The target is a bacterial putative pre-16S rRNA nuclease.

Target sequence: MAKHDPLAPRNHDTYLGFDFGNKKIGVAVGQTTTGTANALSTLRSVNQAPDWTAIGRLIQEWQPAGLVVGISRQSDGQDNPITPRMLKFCRQLEGRFQLPVFQQDETLTTFEAKQMLYDDLRVSAGKLWEVQDRLAAQLILQTWLNTQ

Starting minibinder sequence: SFEFLKGLSMERLQKLLNTLQKLLVAFRAESERDRRAGGSAAEEAEDAAIEAAIQRNIRVVQREMERQRQQ

This is the structural model for those sequences.
Amino acid sequence: MAKHDPLAPRNHDTYLGFDFGNKKIGVAVGQTTTGTANALSTLRSVNQAPDWTAIGRLIQEWQPAGLVVGISRQSDGQDNPITPRMLKFCRQLEGRFQLPVFQQDETLTTFEAKQMLYDDLRVSAGKLWEVQDRLAAQLILQTWLNTQ
Amino acid sequence: SFEFLKGLSMERLQKLLNTLQKLLVAFRAESERDRRAGGSAAEEAEDAAIEAAIQRNIRVVQREMERQRQQ
Repeated sequence: MAKHDPLAPRNHDTYLGFDFGNKKIGVAVGQTTTGTANALSTLRSVNQAPDWTAIGRLIQEWQPAGLVVGISRQSDGQDNPITPRMLKFCRQLEGRFQLPVFQQDETLTTFEAKQMLYDDLRVSAGKLWEVQDRLAAQLILQTWLNTQ
Repeated sequence: SFEFLKGLSMERLQKLLNTLQKLLVAFRAESERDRRAGGSAAEEAEDAAIEAAIQRNIRVVQREMERQRQQ
């Protein structure tokens, strides 16, 4: 940011991680100093639109130095159908919050693991349906932290 | 859907298995923290069901890996 507000503190070691989906967005928080990520929450999207108010509140609360978004690609680098929406989410985060946004290549296997759990429990396990998103965000952020 | 597993290489199936195992470990840690914070029997029952679902999916991937080894 070109204009720096000296009364707006930032946690220079804190990052938020995101597992983007059309219906829900998993969120995790992590610290470069500890090298650990922890699942934080799952945000519901309305009409496939992210809950920007809730995201903004989390950013205000945690004051992160940057944001990490998982990007699902095939193993040969080809985009899958959700990838354009994930990239749009990255641009929206950057534009709305003026924070660095890092893309963490999420292996196809993370996306597939969620799909298996989804298909297994789509009828009955509301908690798993939400928990898997925030745990996926934890794994995304943990992977990114491990390479910093 | 489990049909997509038949299209995955053994390397990709192994990575998927590793991912599911990491999810299981992460879920168990969250569940244990919740239990220490005063979990109820109903919450413990729900957590057990979720753990079983993750374990079930691990077994599905393992069976496909075994099927591919026999080809």

All structures and binding outcomes described here are computed predictions, not measurements.

The first variant has phenylalanine in place of Leu16, which rests on target Thr109, Glu112, Ala113 and Met116, and arginine in place of Glu46, which touches target Lys127. It ranks worse than the starting design, which remains the working design. No reliable binding mode emerges; the ring may be too large for the leucine's site.

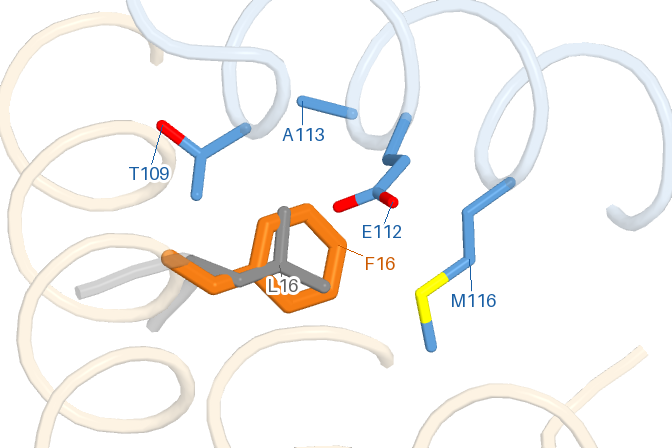
Phenylalanine in place of Leu16 near target Thr109, Glu112, Ala113 and Met116, with the old side chain gray, the new one orange and target residues blue. The close-ups each come from a single predicted structure, whose polar contacts are dashed; the text follows the consensus of the predictions, so the two can differ.

The second variant puts isoleucine in place of Leu23, serine in place of Asp47 and asparagine in place of Ile54. Leu23 contacts target Leu135 and Leu139, Asp47 forms a salt bridge with Lys127, and Ile54 meets Leu117. Predicted affinity is lower. The binder's placement is uncertain, but losing a charge pair and a hydrophobic side chain could both contribute.

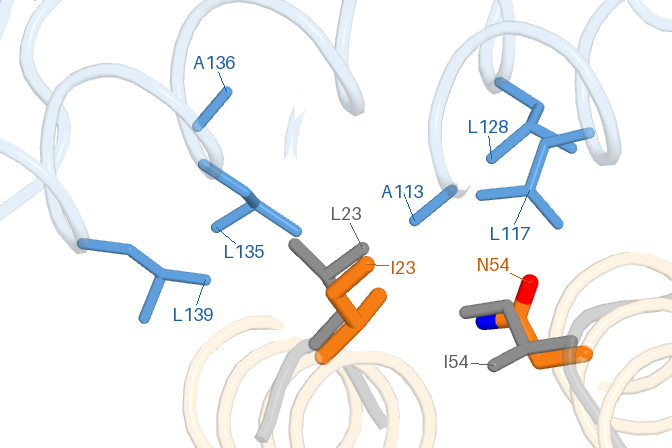
Isoleucine in place of Leu23 and asparagine in place of Ile54, overlaid on the earlier pose near target Leu117, Leu135 and Leu139.

Tyrosine in place of Phe27, which lies against target Val131 and Leu135, comes with glutamate in place of Ile54, beside target Leu117. The pair is predicted to be neutral and is not retained. Both new residues keep those partners, suggesting that their polar ends can be accommodated.

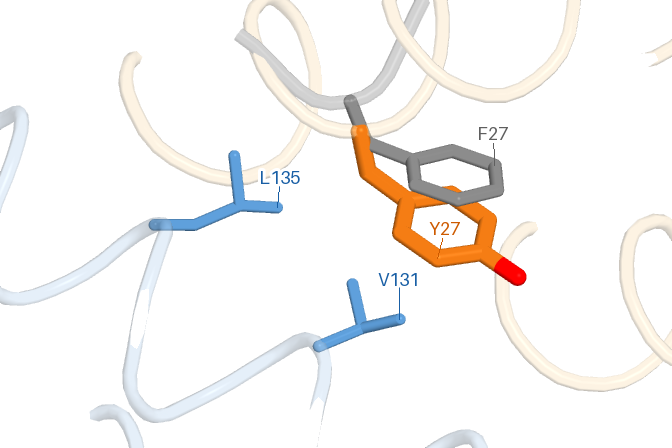
Tyrosine in place of Phe27 beside target Val131 and Leu135.

Next come glutamine in place of Leu23, which contacts target Leu135 and Leu139, and glutamate in place of Ala53, which contacts target Leu121. This variant is expected to be a weaker binder. It cannot be positioned reliably, perhaps because both substitutions bring polar groups against leucines.

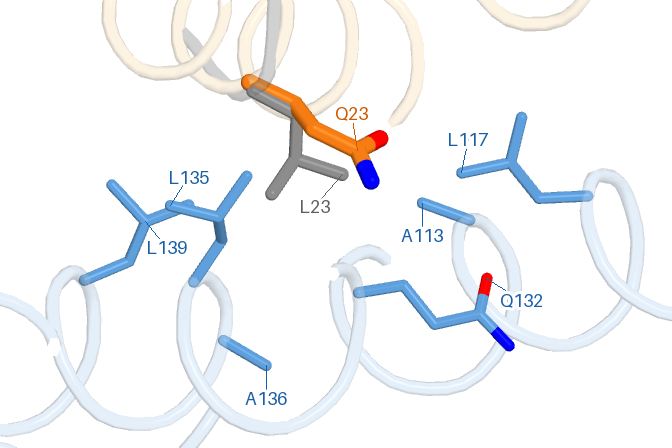
Glutamine in place of Leu23, overlaid on the earlier pose near target Leu135 and Leu139.

Phenylalanine in place of Thr19 is paired with aspartate in place of Glu30. Thr19 hydrogen-bonds to target Thr109 and touches Thr110, while Glu30 forms a salt bridge with target Arg134. The variant is predicted to bind more tightly and becomes the working design. Phe19 gives up the hydrogen bond but spans target Thr110, Ala113, Gln132, Leu135, Ala136 and Leu139, and binder Leu23 trades Leu139 for Leu128, Val131 and Gln132. Asp30 keeps the salt bridge. Burial of the ring between two target helices is the likely advantage, although neither substitution is tested alone.

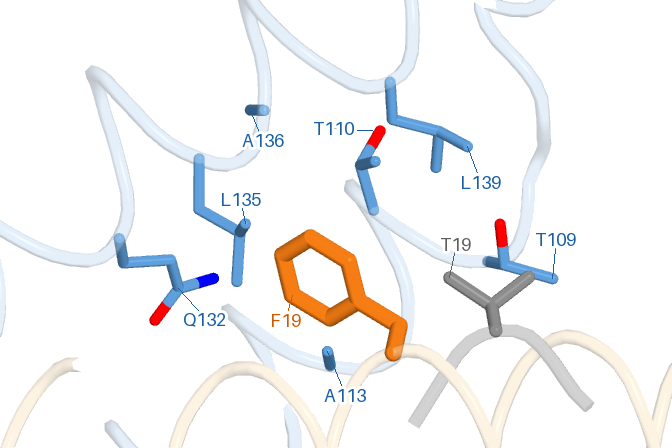
Phenylalanine in place of Thr19 among target Thr110, Ala113, Gln132, Leu135, Ala136 and Leu139.

The following variant has asparagine in place of Phe2, leucine in place of Phe4 and proline in place of Arg56. Both phenylalanines cover target Met116, Phe4 also meets Glu112, and Arg56 pairs with target Asp120. The combination is predicted to be strongly deleterious. No dependable complex results; proline probably disrupts the binder's third helix while removing a salt bridge, and the lost rings may expose Met116.

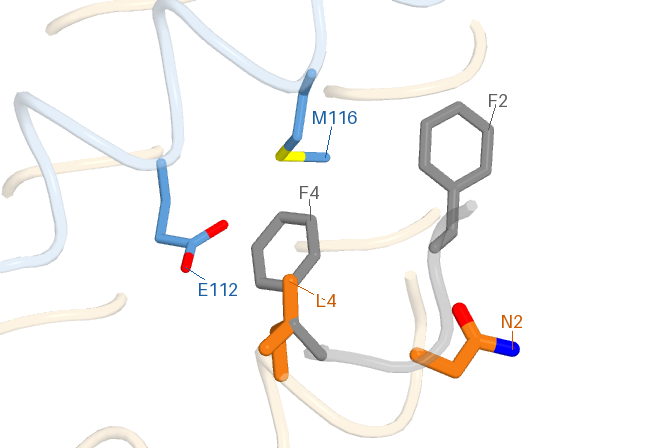
Asparagine in place of Phe2 and leucine in place of Phe4 near target Glu112 and Met116.

With tyrosine in place of Lys22, which lies on target Leu135, and valine in place of Ala26, which grazes target Val131, the design ranks worse. Tyr22 retains Leu135 and Val26 reaches both target residues, so the contacts do not explain the decline.

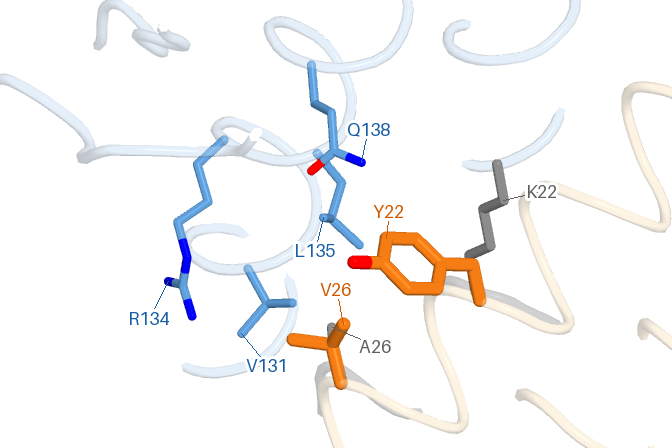
Tyrosine in place of Lys22 and valine in place of Ala26 beside target Val131 and Leu135.

Tyrosine in place of Phe4, a neighbor of target Glu112 and Met116, accompanies lysine in place of Ala53, a neighbor of target Leu121. Predicted affinity is about the same, and the working design stands. The new residues hydrogen-bond to the target backbone at Met116 and Asp120, respectively. Losses elsewhere, including binder Asn57's hydrogen bond to Asp120, may offset these gains.

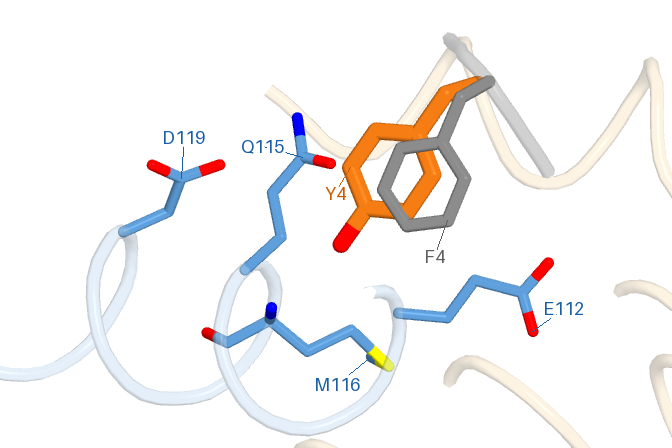
Tyrosine in place of Phe4 near target Glu112, Gln115 and Met116.

Another variant carries arginine in place of Lys22, which contacts target Leu135, and methionine in place of Phe27, now against target Lys127 and Leu128. It is predicted to bind more weakly. Arg22 only brushes Leu135, while Met27 keeps both partners and adds Val131. Looser packing at position 22 or exchanging a rigid ring for a flexible chain may be responsible.

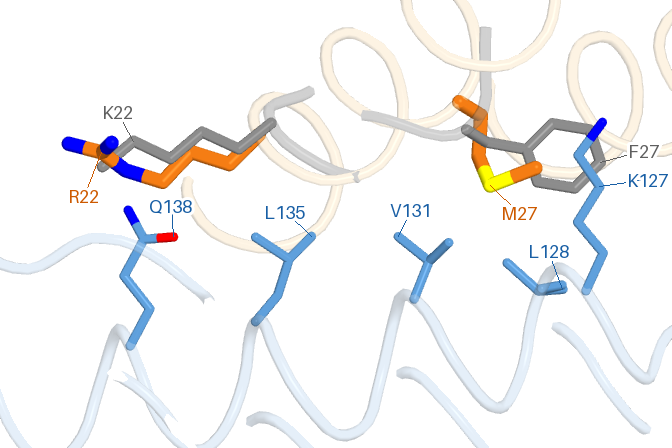
Arginine in place of Lys22 and methionine in place of Phe27 near target Lys127, Leu128, Val131 and Leu135.

Tryptophan is then tried in place of both Lys22, on target Leu135, and Ala26, at the edge of target Val131. Predicted affinity is much lower. The model finds no convincing arrangement, plausibly because two bulky rings a helical turn apart crowd the interface.

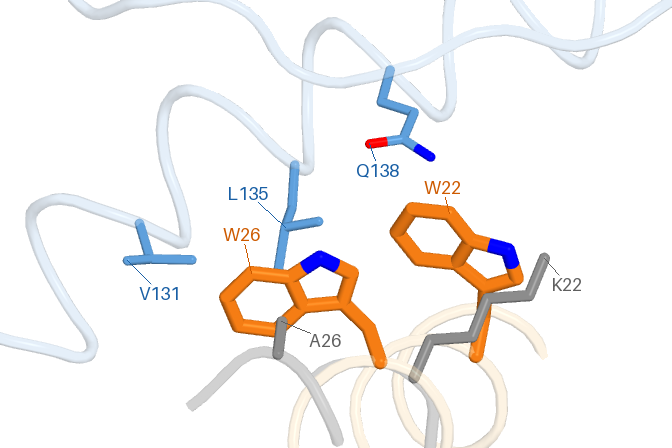
Tryptophan in place of Lys22 and Ala26 near target Val131, Leu135 and Gln138.

Histidine in place of Phe19, which bridges the target helices bearing Ala113 and Leu135, is combined with isoleucine in place of Ala53, next to target Leu121. The variant ranks far worse. Its binding mode is unresolved; a polar ring probably suits the largely hydrophobic site poorly, though isoleucine may also contribute.

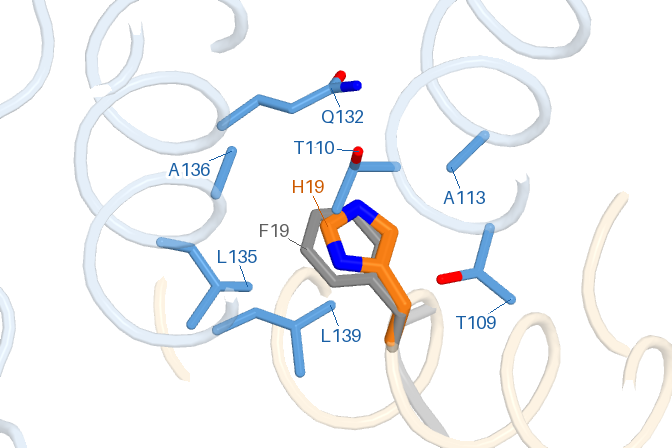
Histidine in place of Phe19, overlaid on the earlier pose near target Ala113, Leu135 and Leu139.

Tyrosine in place of Phe19, at that same site, comes with tyrosine in place of Ala26, which skims target Val131. The result is expected to be a weaker binder. Tyr19 loses target Gln132 and Ala136, suggesting a poor fit for its hydroxyl. Tyr26 reaches target Ala39, Val131 and Leu135, but binder Leu23 loses Val131.

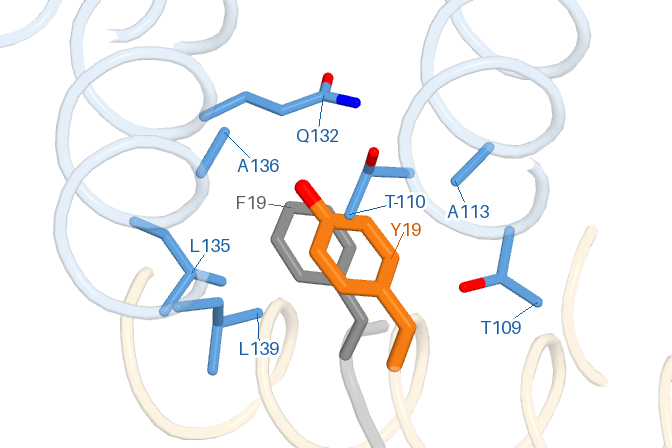
Tyrosine in place of Phe19 among target Thr110, Ala113, Gln132, Leu135, Ala136 and Leu139.

Serine in place of Lys15, which lightly touches target Thr109, and threonine in place of Phe19, between the two target helices, are together predicted to be deleterious. Ser15 contacts Thr109 and Thr19 regains its hydrogen bond there, apparently without compensating for the ring's broad packing.

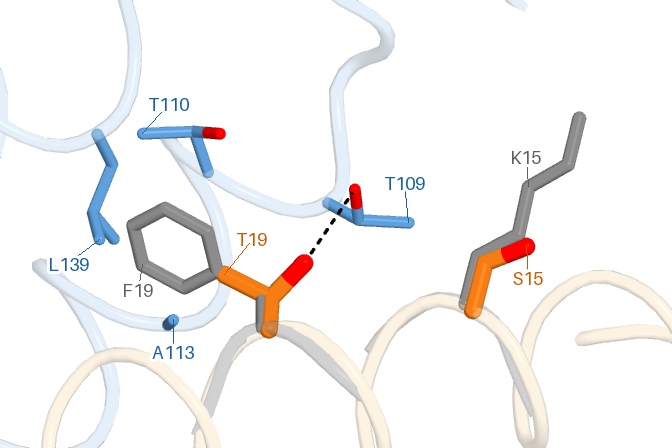
Serine in place of Lys15 and threonine in place of Phe19 near target Thr109 and Thr110, with the old binder overlaid on the new pose.

The next variant has valine in place of Phe19, the ring reaching from target Thr110 to Leu139, and glutamine in place of Asn57, which touches target Met116 and hydrogen-bonds to Asp120. It ranks worse. Gln57 keeps those interactions and adds target Leu117, whereas Val19 reaches only Thr110 and Ala113. Valine is probably too short to bridge the helices.

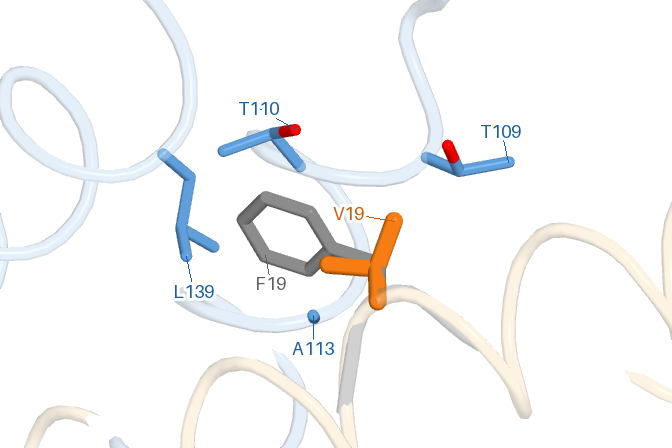
Valine in place of Phe19 near target Thr110, Ala113 and Leu139, with the old binder overlaid on the new pose.

Glutamate in place of Asp30, which touches target Val131 and pairs with Arg134, is combined with alanine in place of Asn57, the partner of target Met116 and Asp120. Predicted affinity is much higher, and both substitutions enter the working design. The restored Glu30 keeps both partners and adds target Lys127; Ala57 retains only Met116. Binder Ser1 and Arg12 gain hydrogen bonds to target Asp119 and Leu108, respectively. Glutamate's reach may help, as may the greater helix propensity of both new residues.

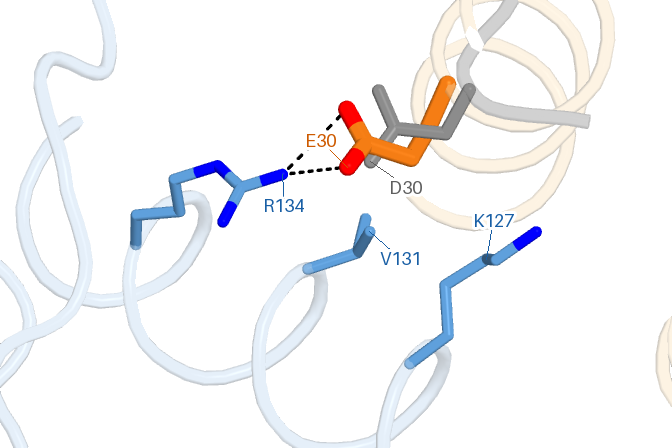
Glutamate in place of Asp30 beside target Lys127, Val131 and Arg134.

Aspartate in place of Phe2, lysine in place of Arg12 and serine in place of Asp34 follow. Phe2 covers target Met116, Arg12 engages target Thr107, Leu108 and Glu112, and Asp34 pairs with target Lys127. The variant is predicted to bind more weakly. Asp2 scarcely reaches Met116, Lys12 has no persistent partner, and Ser34 replaces a salt bridge with a hydrogen bond. Any of these losses could matter.

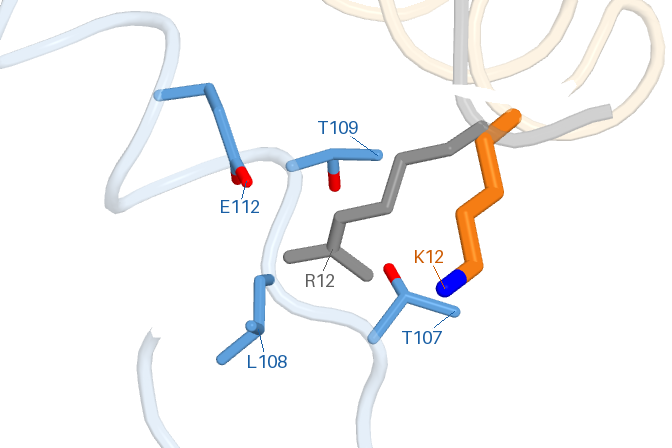
Lysine in place of Arg12 near target Thr107, Leu108 and Glu112.

Phenylalanine in place of Ile50, which nestles among target Leu121, Ala125 and Leu128, accompanies glycine in place of Ala57, on target Met116. This is expected to be a far weaker binder. No trustworthy placement is found; the ring may overfill its site, and glycine may destabilize the helix.

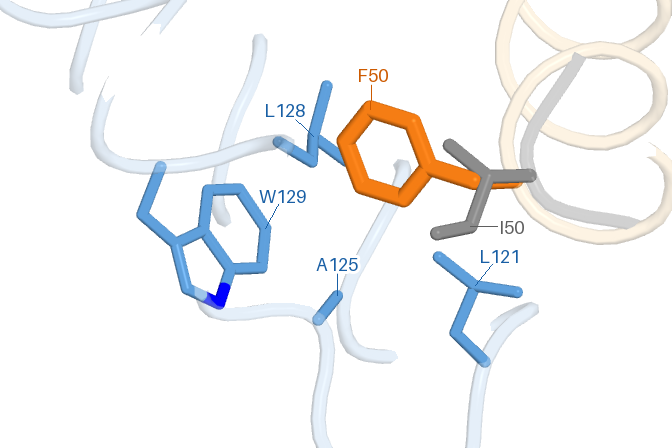
Phenylalanine in place of Ile50, overlaid on the earlier pose near target Leu121, Ala125, Leu128 and Trp129.

A further variant puts methionine in place of Phe4, arginine in place of Glu46 and glutamine in place of Ala57. Phe4 contacts target Glu112, Gln115 and Met116, Glu46 now lacks a stable partner, and Ala57 touches Met116. The set is predicted to be beneficial and joins the working design. Met4 keeps Glu112 and Met116, Arg46 meets target Val123, and Gln57 adds target Leu117 and a hydrogen bond to Asp120. These additions may explain the gain, but Arg46 and Gln57 each also occur in earlier variants that rank worse, so individual credit is uncertain.

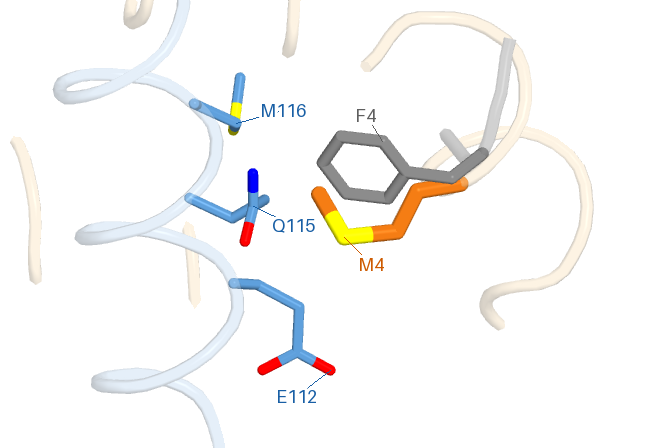
Methionine in place of Phe4 beside target Glu112, Gln115 and Met116.

Tryptophan in place of Ser1, which now grazes target Met116 and Asp119, is paired with aspartate in place of Glu43, which has no lasting target contact. Predicted affinity is lower. Trp1 lies against target Gln115, Met116 and Asp119 and hydrogen-bonds to the last, but binder Met4, Leu5 and Val60 all lose Met116. The ring may displace more useful packing than it supplies.

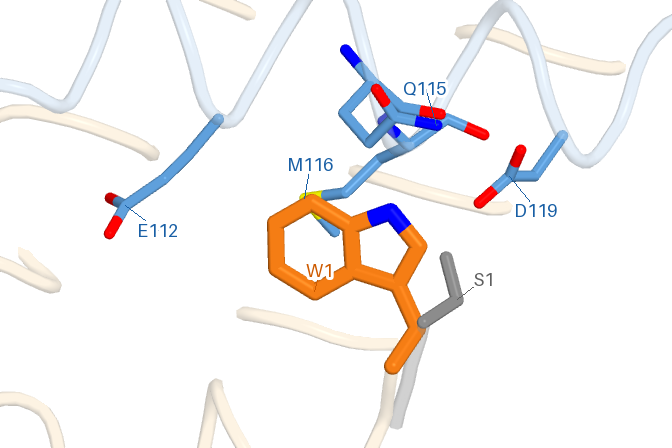
Tryptophan in place of Ser1 near target Gln115, Met116 and Asp119.

The best design overall differs from the start by Met4, Phe19, Arg46 and Gln57. It ranks far better than the starting design, and its interface is predicted with confidence.

Final sequence: SFEMLKGLSMERLQKLLNFLQKLLVAFRAESERDRRAGGSAAEEARDAAIEAAIQRQIRVVQREMERQRQQ

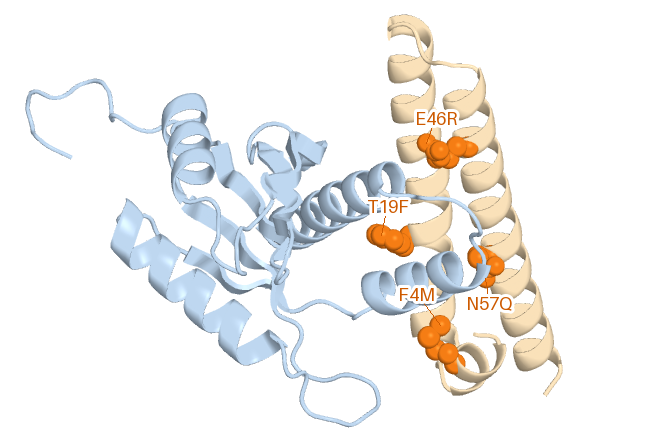
The final complex, with the target pale blue, the binder pale orange and side chains that differ from the start as orange spheres.

The predictions favor a hydrophobic center, with binder Phe19 bridging the target helices that carry Ala113 and Leu135, flanked by Leu16 and Leu23. Every variant that replaces Phe19 with a smaller or more polar residue ranks worse, although each carries another substitution. Also favored are an aromatic residue at binder position 27 and isoleucine at 50, both against target Leu128, and nonpolar residues at 4, 5, 60 and 61 around target Met116, with helix-compatible alanine or glutamine at 57.

Around this center, the preferred design pairs binder Arg12, Glu30 and Arg56 with target Glu112, Arg134 and Asp120, respectively, and binder Asp34 and Asp47 with target Lys127. Judging from combined substitutions, the predictions disfavor removing these charge pairs, placing large rings at binder positions 1, 16, 22, 26 or 50, making position 2 or 23 polar, and putting proline or glycine in the third helix.